How does a binder cover a patch of exposed aromatic rings while also satisfying the charges around it? That is the problem posed by this cold-shock protein from Alphaproteobacteria, whose strands display phenylalanines and a tyrosine beside loops rich in acidic residues. The binder is a nanobody that approaches through CDR2 and CDR3. All structures and binding outcomes here come from computation, and none has been measured.

Target sequence: MHVGTVKFVSPERDYGFISRDDREPKVFVHVKEVHKIGLEGLEKGLRFSFEIAPDDEGRPGAVRLVPLPPGSRPASRR

Starting nanobody: QVQLQESGGGLVQAGGSLRLSCAASGRTSILKNMGWFRQAPGKEREFVAAVKLESGTTYYADSVKGRFTISRDNAKNTVFLQMNSLKPEDTAVYYCAGSTSKYVIAHEELVTYWGKGTQVTVSS

Predicted complex (target, then binder):
């Protein structure tokens, strides 16, 4: 289980990158994954929990997205 | 498996023009997208322009729209960046980028092959 925020959306709006809360490398996300959960498309600031699996070109990609509220990311532990 | 070589960089006055070229060699048939990124001193490398080699569809960063034009040759193994109305803030090392992905390479994580870069300096 991973969580993160969409920080980049492509010009064609067909893919983006999620910046992970655990500070691991960004993960690719295809817009079809957003459509599967009933959202119109990718937007910067959207937050998801997700699993990672190979995408259609073999790179690690976010799948099985579950929406999170925009301010819901884990707070820094201090 | 793919080599990218930029050329055409140099020194130019503000308002001037330059044309960059990037020749791909090696197993170039695997390339689906090519484009340009740039990096100014002390800044992150940023997207400039990209082209899908088969369709010829082009994409531009907002900062260069209307001034820069990306194109490709008939063999689809060389891309060009025509840079017009150059400004001092265009000063950077310009990197050719190639990708085997079908997705437009507007994010550097999708780049498969990088050129070594060519310096463009715009003086006022």
């Amino acid at each position: 289980m991973h969580v993160g925020t969409v920080k980049f959306v492509s010009p064609e709006r067909d893919y983006g990158f999620i910046s992970r809360d655990d500070r691991e490398p960004k993960v690719f996300v295809h817009v079809k994954e957003v459509h599967k959960i009933g959202l119109e498309g990718l937007e910067k600031g959207l937050r998801f929990s997700f699993e990672i699996a190979p995408d259609d070109e073999g790179r690690p990609g976010a799948v099985r997205l579950v929406p999170l509220p925009p301010g819901s990311r884990p707070a820094s532990r201090r | 498996q793919v080599q990218l070589q930029e050329s055409g960089g140099g020194l130019v006055q503000a308002g001037g023009s330059l044309r960059l070229s990037c020749a791909a060699s090696g197993r170039t048939s695997i390339l689906k997208n090519m484009g340009w990124f740039r990096q100014a001193p002390g800044k992150e490398r940023e997207f400039v322009a990209a082209v899908k080699l088969e369709s010829g569809t082009t994409y531009y960063a907002d900062s260069v729209k209307g001034r820069f034009t990306i194109s490709r040759d008939n063999a689809k193994n060389t891309v060009f960046l025509q840079m017009n109305s150059l400004k001092p803030e265009d000063t950077a090392v310009y990197y050719c980028a190639g990708s085997t992905s079908k997705y437009v390479i507007a994010h550097e994580e999708l780049v498969t092959y990088w050129g070594k870069g060519t310096q463009v300096t715009v003086s006022s």

Numbering runs sequentially along each chain rather than following an antibody scheme. Edits are always to the binder, and each trial is built on and compared with the best design so far.

## Trial 1

Binder Tyr103, in CDR3, lies against target Tyr15 and Phe28 and hydrogen-bonds to His30 and Asp56, while Glu109 touches target Phe17. Would Y103G with E109I disrupt binding?

Yes, severe disruption is predicted, and no reliable pose emerges. Glycine removes a broadly engaged ring, a likely cause, though E109I may contribute.

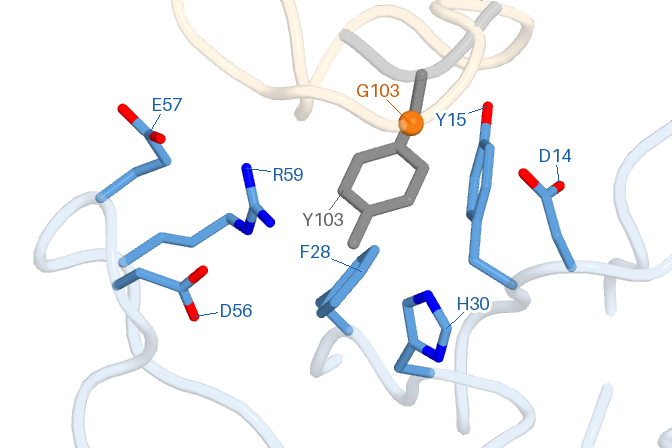
Y103G near target Tyr15, Phe28 and His30, with the old side chain gray, the new residue orange and the target's residues blue. Here and below, any dashes link polar atoms that lie close in one sampled model; some don't hold up in repeat predictions, and the text doesn't count them.

## Trial 2

Binder Ser101 hydrogen-bonds to target Glu57, next to the Asp56 that binder Tyr103 holds. Is a variant with S101A and Y103F, each removing a hydroxyl, predicted to be the better binder?

No, it is predicted worse. The ring still meets the target's aromatics, but both positions lose their hydrogen bonds, and binder Lys102 releases target Asp56 and Glu57. A looser hold on this acidic loop probably explains the decline.

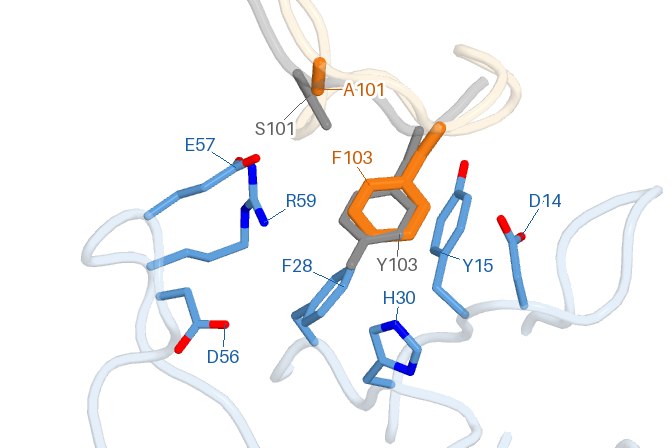
Y103F and S101A beside target His30, Asp56 and Glu57.

## Trial 3

Binder Tyr59, in CDR2, rests on target Pro11 and hydrogen-bonds to Glu12. Binder Leu110 covers target Tyr15, Phe17, Phe28 and Arg59. Which direction does binding move with Y59L and L110I?

Sharply downward, in the prediction. Leu59 keeps only a touch on target Glu12, while Ile110 retains the aromatics but leaves Arg59. Losing the CDR2 ring may be the greater cost, though the edits are not separated.

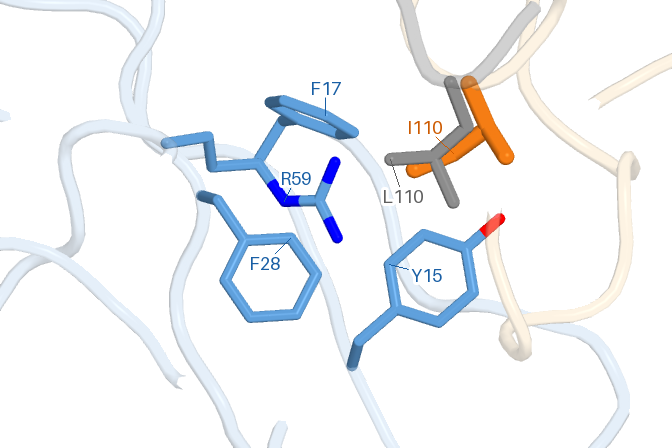
L110I among target Tyr15, Phe17, Phe28 and Arg59.

## Trial 4

Binder Tyr59 hydrogen-bonds to target Glu12, and Tyr103 to target His30 and Asp56. Is Y59F with Y103F harmful or helpful to the complex?

Neither; it is modelled as roughly neutral, and the starting design stays. Those bonds and binder Lys102's salt bridge vanish, yet both rings keep most of their packing. The rings seem to matter more than their hydroxyls, which casts suspicion on S101A in trial 2.

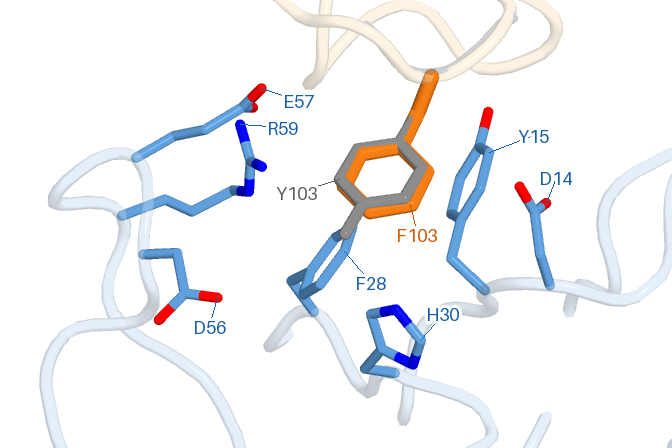
Y103F against target Tyr15, Phe28, His30 and Asp56.

## Trial 5

Binder Tyr59 and Val104 both touch target Pro11, and the valine's backbone bonds to target Tyr15. Does the nanobody bind better with Y59L and V104D?

No, its computed binding is worse. Asp104 adds a hydrogen bond to target Tyr15 but sits close to Glu12 and Asp14, which probably repel it. Leu59 also loses touch with target Glu12.

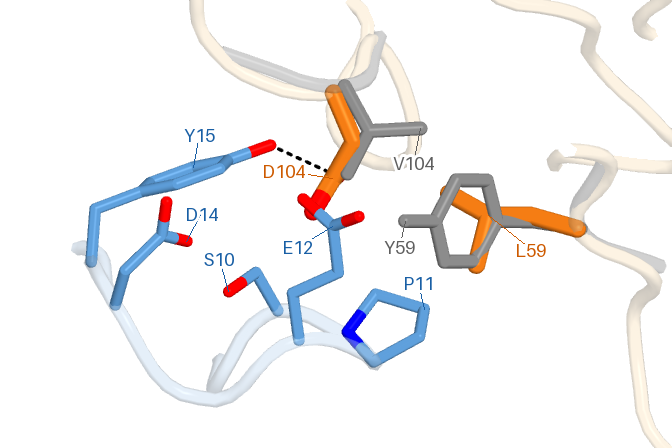
V104D and Y59L near target Pro11, Glu12, Asp14 and Tyr15.

## Trial 6

Binder Ala106 nestles against target Phe8 and Pro11, and Tyr59 against target Pro11 and Glu12. Would Y59F with A106P disrupt binding?

Yes, the predicted loss is large. Both new residues keep those neighbours, but the hydrogen bond to Glu12 goes, binder Tyr103 loses packing with target Asp56, and Val104 leaves target Pro11. Since Y59F was tolerated in trial 4, proline may be distorting CDR3.

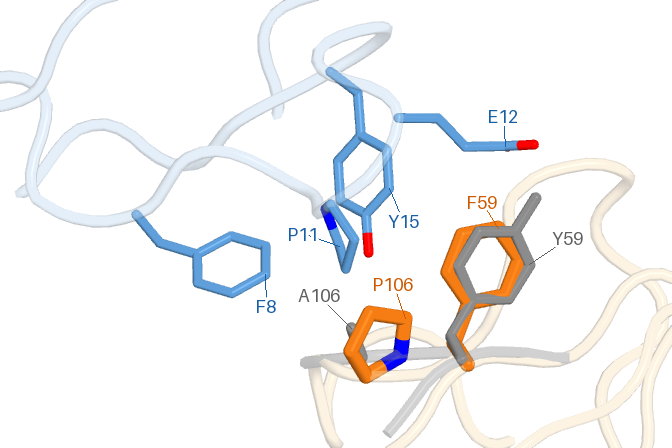
A106P and Y59F beside target Phe8, Pro11 and Glu12.

## Trial 7

Binder Ile105 only grazes target Tyr15, while His107 lies on target Phe8 and Phe17. Is the variant with I105P and H107D predicted to be the better binder?

Yes, it is predicted better, and both edits are carried forward. Asp107 keeps the aromatic contacts and forms a salt bridge with target Lys26. Pro105 still makes little contact, but binder Ala106 gains a backbone hydrogen bond to target Tyr15. The charge pair and a stiffer loop may both help, outweighing some packing lost elsewhere.

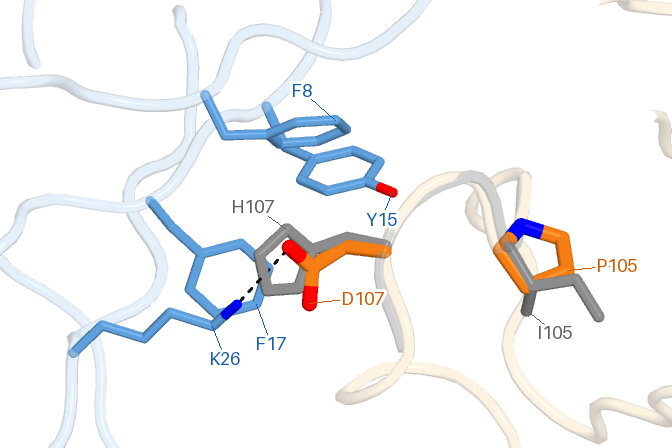
H107D and I105P with target Phe8, Tyr15, Phe17 and Lys26.

## Trial 8

Binder Asp107 now pairs with target Lys26, and Tyr59 still covers target Pro11 and Glu12. Which way does binding move with Y59K and D107E?

Predicted binding falls steeply. Glu107 preserves the salt bridge, whereas Lys59 leaves target Pro11 and touches Glu12 without pairing with its charge. The missing ring is a plausible cause, though the longer acid may also fit poorly.

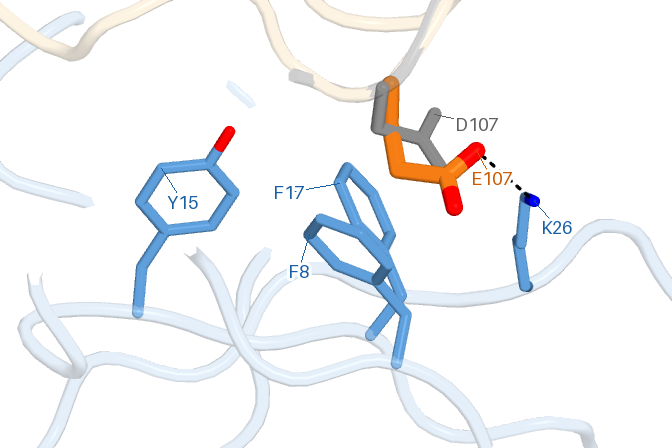
D107E near target Phe8, Phe17 and Lys26.

## Trial 9

Binder Lys52, in CDR2, forms a salt bridge with target Glu12, and Leu110 now touches target Tyr15 and Arg59. Does the nanobody bind better with K52R and L110I?

Yes, it is expected to, and this becomes the best design so far. Arg52 keeps the bridge, Ile110 reaches target Tyr15, Phe17 and Phe28, and binder Tyr103 regains packing with target Asp56. Isoleucine's branching may suit the aromatic patch in this version of the loop, although either edit could supply the gain. Y59L now looks the likelier culprit in trial 3.

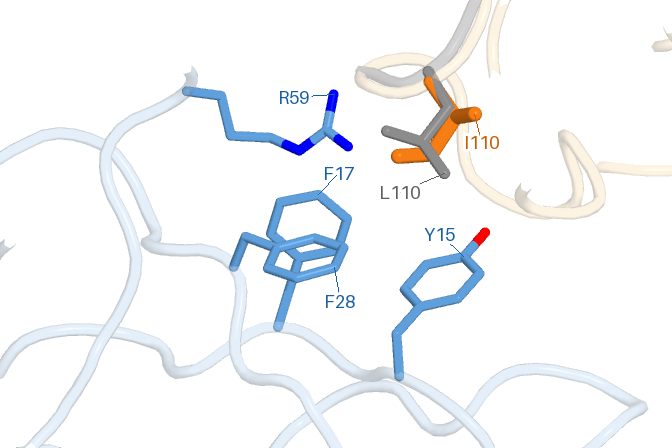
L110I facing target Tyr15, Phe17 and Phe28.

## Trial 10

Binder Ala106 sits against target Phe8 and Pro11, beside Asp107 and its bridge to target Lys26. Are A106D and D107E harmful or helpful?

They are predicted to be very harmful, leaving no dependable pose. Pressing a charge onto a nonpolar surface is probably costly, but D107E cannot be cleared.

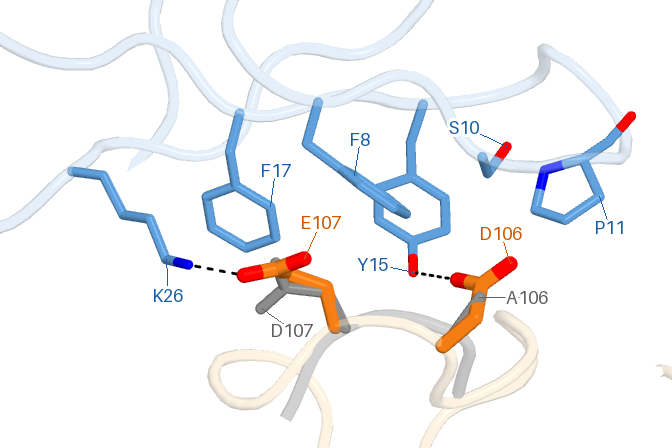
D107E and A106D near target Phe8, Pro11 and Lys26.

## Trial 11

Binder Tyr103 spans the target from Tyr15 and Phe28 to Asp56, and Glu109 touches target Phe17 and Lys26. Would Y103N with E109F disrupt binding?

Yes, badly, according to the model, which cannot place the nanobody with confidence. Asparagine probably cannot fill the ring's space, and E109F removes an acid near a target lysine.

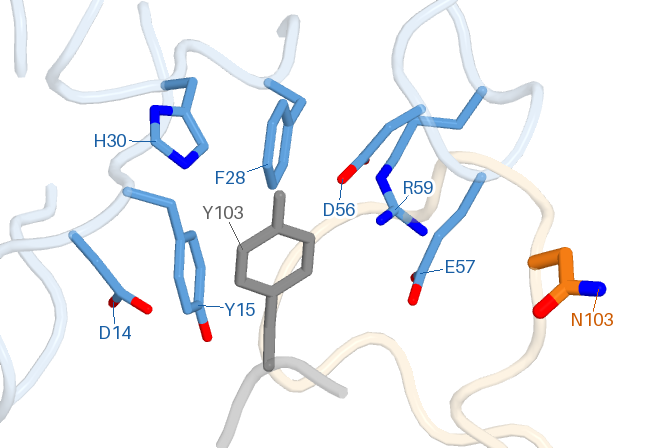
Y103N laid onto the earlier design's pose, near target Tyr15, Phe28 and Asp56.

## Trial 12

Binder Tyr103 and Ile110 share target Tyr15 and Phe28. Is the variant with Y103P and I110T predicted to bind better?

No, it is predicted far worse, with no trustworthy pose. Proline removes the aromatic ring and constrains the backbone, while threonine is smaller and more polar than isoleucine. Together they likely leave the target's aromatics poorly covered.

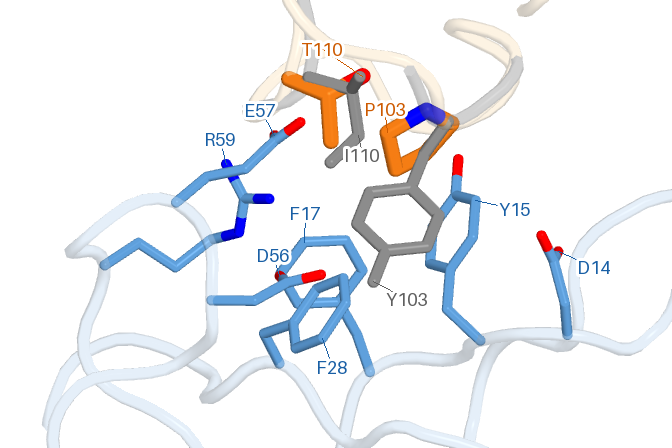
Y103P and I110T laid onto the earlier design's pose, by target Tyr15, Phe17 and Phe28.

## Trial 13

Binder Tyr59 meets target Pro11 and Glu12, while Tyr103 reaches across the target's aromatics to its acidic loops. Where does binding go with Y59L and Y103L?

Far downward, as computed. Leu59 touches only target Pro11, and Leu103 only target Tyr15 and Phe28. Hydrophobicity apparently cannot replace the reach and flatness of these two rings.

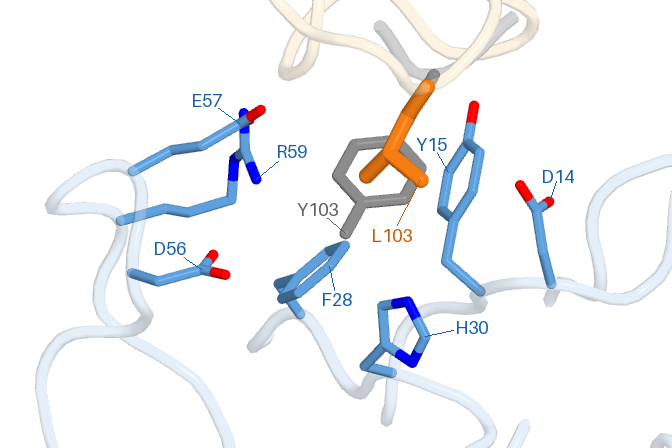
Y103L beside target Tyr15, Phe28, His30 and Asp56.

## Trial 14

Binder Arg52 pairs with target Glu12, and Pro105 just brushes target Tyr15. Do R52K and P105E harm or help the complex?

They harm it, in the prediction. Lys52 keeps the salt bridge and Glu105 finds no lasting partner, so the contacts explain little. Proline's rigidity or arginine's broader charged group may be missed.

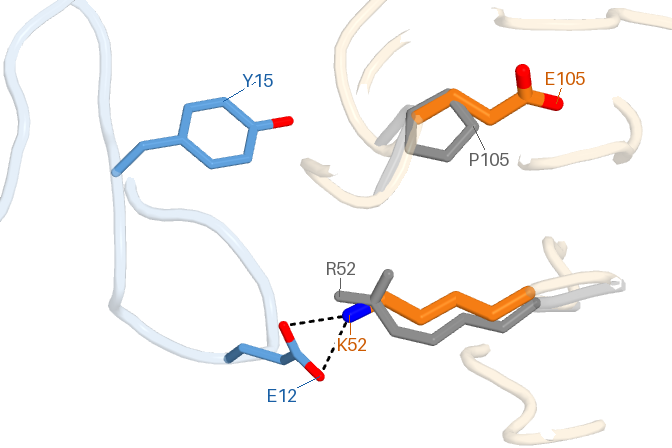
R52K and P105E with target Glu12 and Tyr15.

## Trial 15

Binder Tyr59 and Tyr103 combine ring packing with hydrogen bonds to target Glu12 and Asp56, respectively. Is binding better with Y59P and Y103S?

No, it is modelled as much worse. Pro59 keeps its packing without the hydrogen bond, and Ser103 touches only target Tyr15. A new salt bridge from binder Arg52 to target Asp14 seems unable to repay the lost coverage.

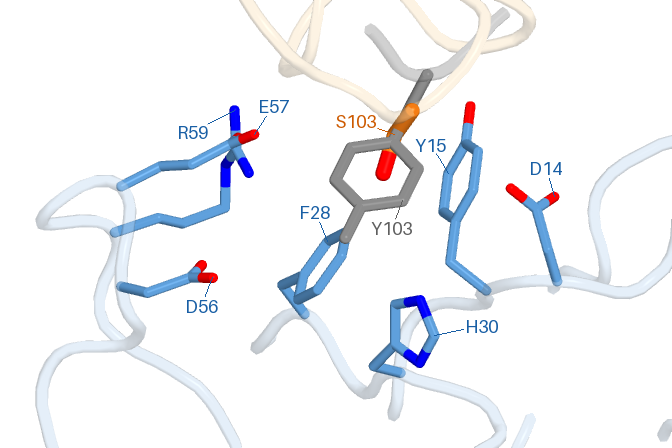
Y103S near target Asp14, Tyr15, Phe28 and His30.

## Trial 16

Binder Tyr103 and Ile110 present a ring and a branched chain to target Tyr15 and Phe28. Would exchanging those roles, with Y103L and I110F, disrupt binding?

Yes, a heavy loss is predicted, and the pose becomes uncertain. A ring at 110 apparently cannot stand in for one at 103, and it may crowd the interface.

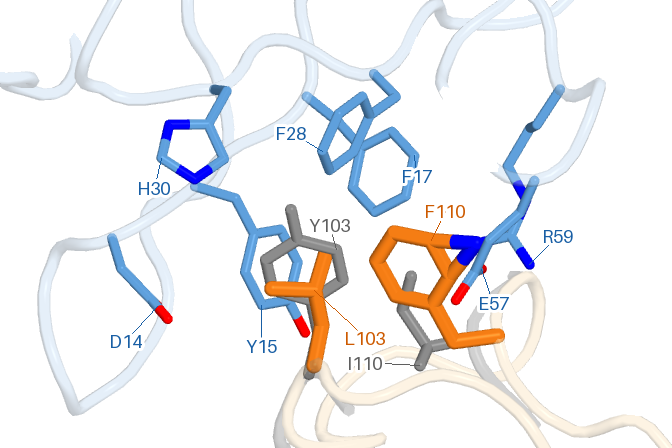
Y103L and I110F among target Tyr15, Phe17 and Phe28.

## Trial 17

Binder Ser101 hydrogen-bonds to target Glu57, and Asp107 pairs with target Lys26. Do S101Q and D107N make a better predicted binder?

No, they make a far worse one. Asn107 keeps its packing but loses the salt bridge. Gln101 merely skims target Glu57 and Arg59, and binder Lys102 and Tyr103 lose their hydrogen bonds to that loop. Weakening two polar anchors at once likely explains the drop.

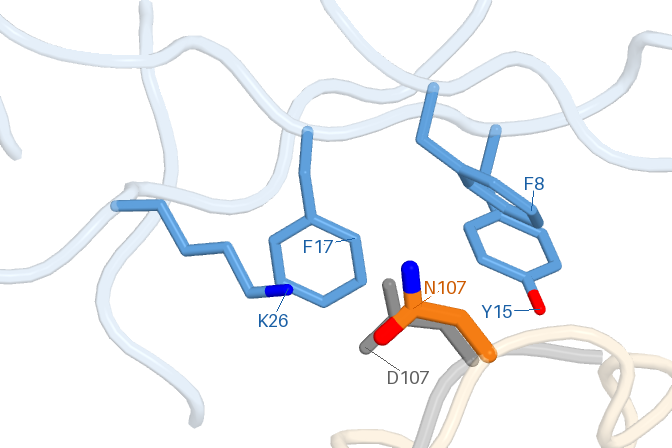
D107N beside target Phe8, Phe17 and Lys26.

## Trial 18

The backbone of binder Val104 bonds to target Tyr15, while Asp107 engages target Phe8, Phe17 and Lys26. Which direction does binding move with V104P and D107L?

Strongly downward, by prediction, with no credible pose. Leucine cannot pair with lysine, and proline lacks a backbone NH and may bend the loop, so either could be responsible.

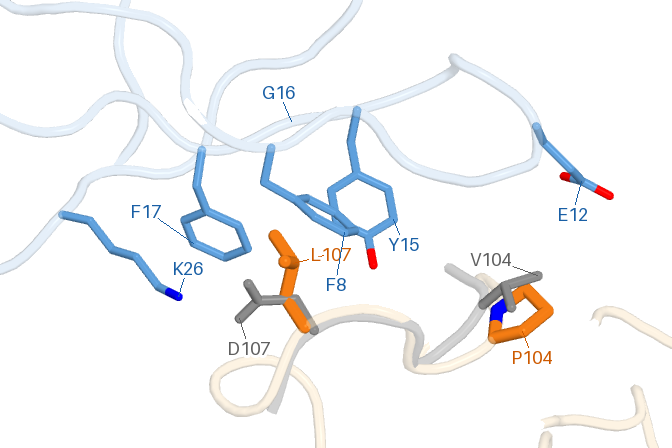
D107L and V104P laid onto the earlier design's pose, near target Tyr15, Phe17 and Lys26.

## What this target wants

The best design overall comes from trial 9. It carries K52R, I105P, H107D and L110I, has a confidently modelled interface, and is predicted to bind far better than the start.

Final nanobody: QVQLQESGGGLVQAGGSLRLSCAASGRTSILKNMGWFRQAPGKEREFVAAVRLESGTTYYADSVKGRFTISRDNAKNTVFLQMNSLKPEDTAVYYCAGSTSKYVPADEEIVTYWGKGTQVTVSS

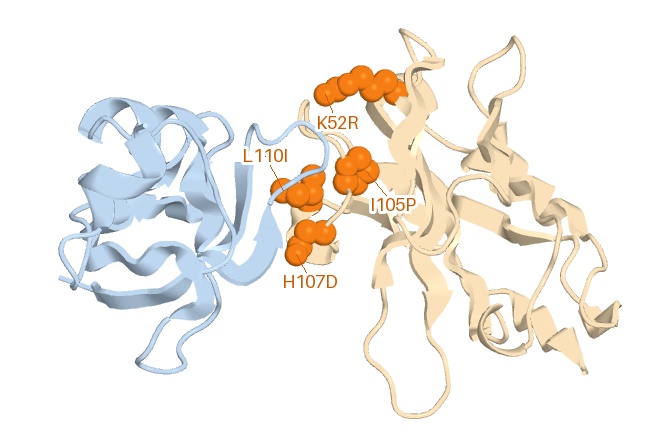
The final complex, with the target pale blue, the binder pale orange and the side chains that differ from the start as orange spheres.

Because edits came in pairs, preferences at single positions are inferences. The predictions favor aromatic rings at binder 103, over target Tyr15, Phe28 and His30, and at binder 59, against target Pro11 and Glu12. Tyrosine serves at both, and phenylalanine appears tolerable. They also favor isoleucine at 110 on the aromatic patch, a small alanine at 106 by target Phe8, and possibly proline at 105 to shape the loop.

Around that core, the predictions favor polar partners: binder Asp107 for target Lys26, Arg52 for target Glu12, and Ser101 and Lys102 for the target's Asp56–Glu57 loop. Binder Val104 supplies a backbone bond to target Tyr15, and Glu109 rests by target Phe17 and Lys26.

They disfavor designs that lose either ring, put aspartate or proline at 104 or 106, or replace Ser101 or Asp107. The preferred binder keeps the target's aromatic face covered and meets the charges at its rim with complementary groups.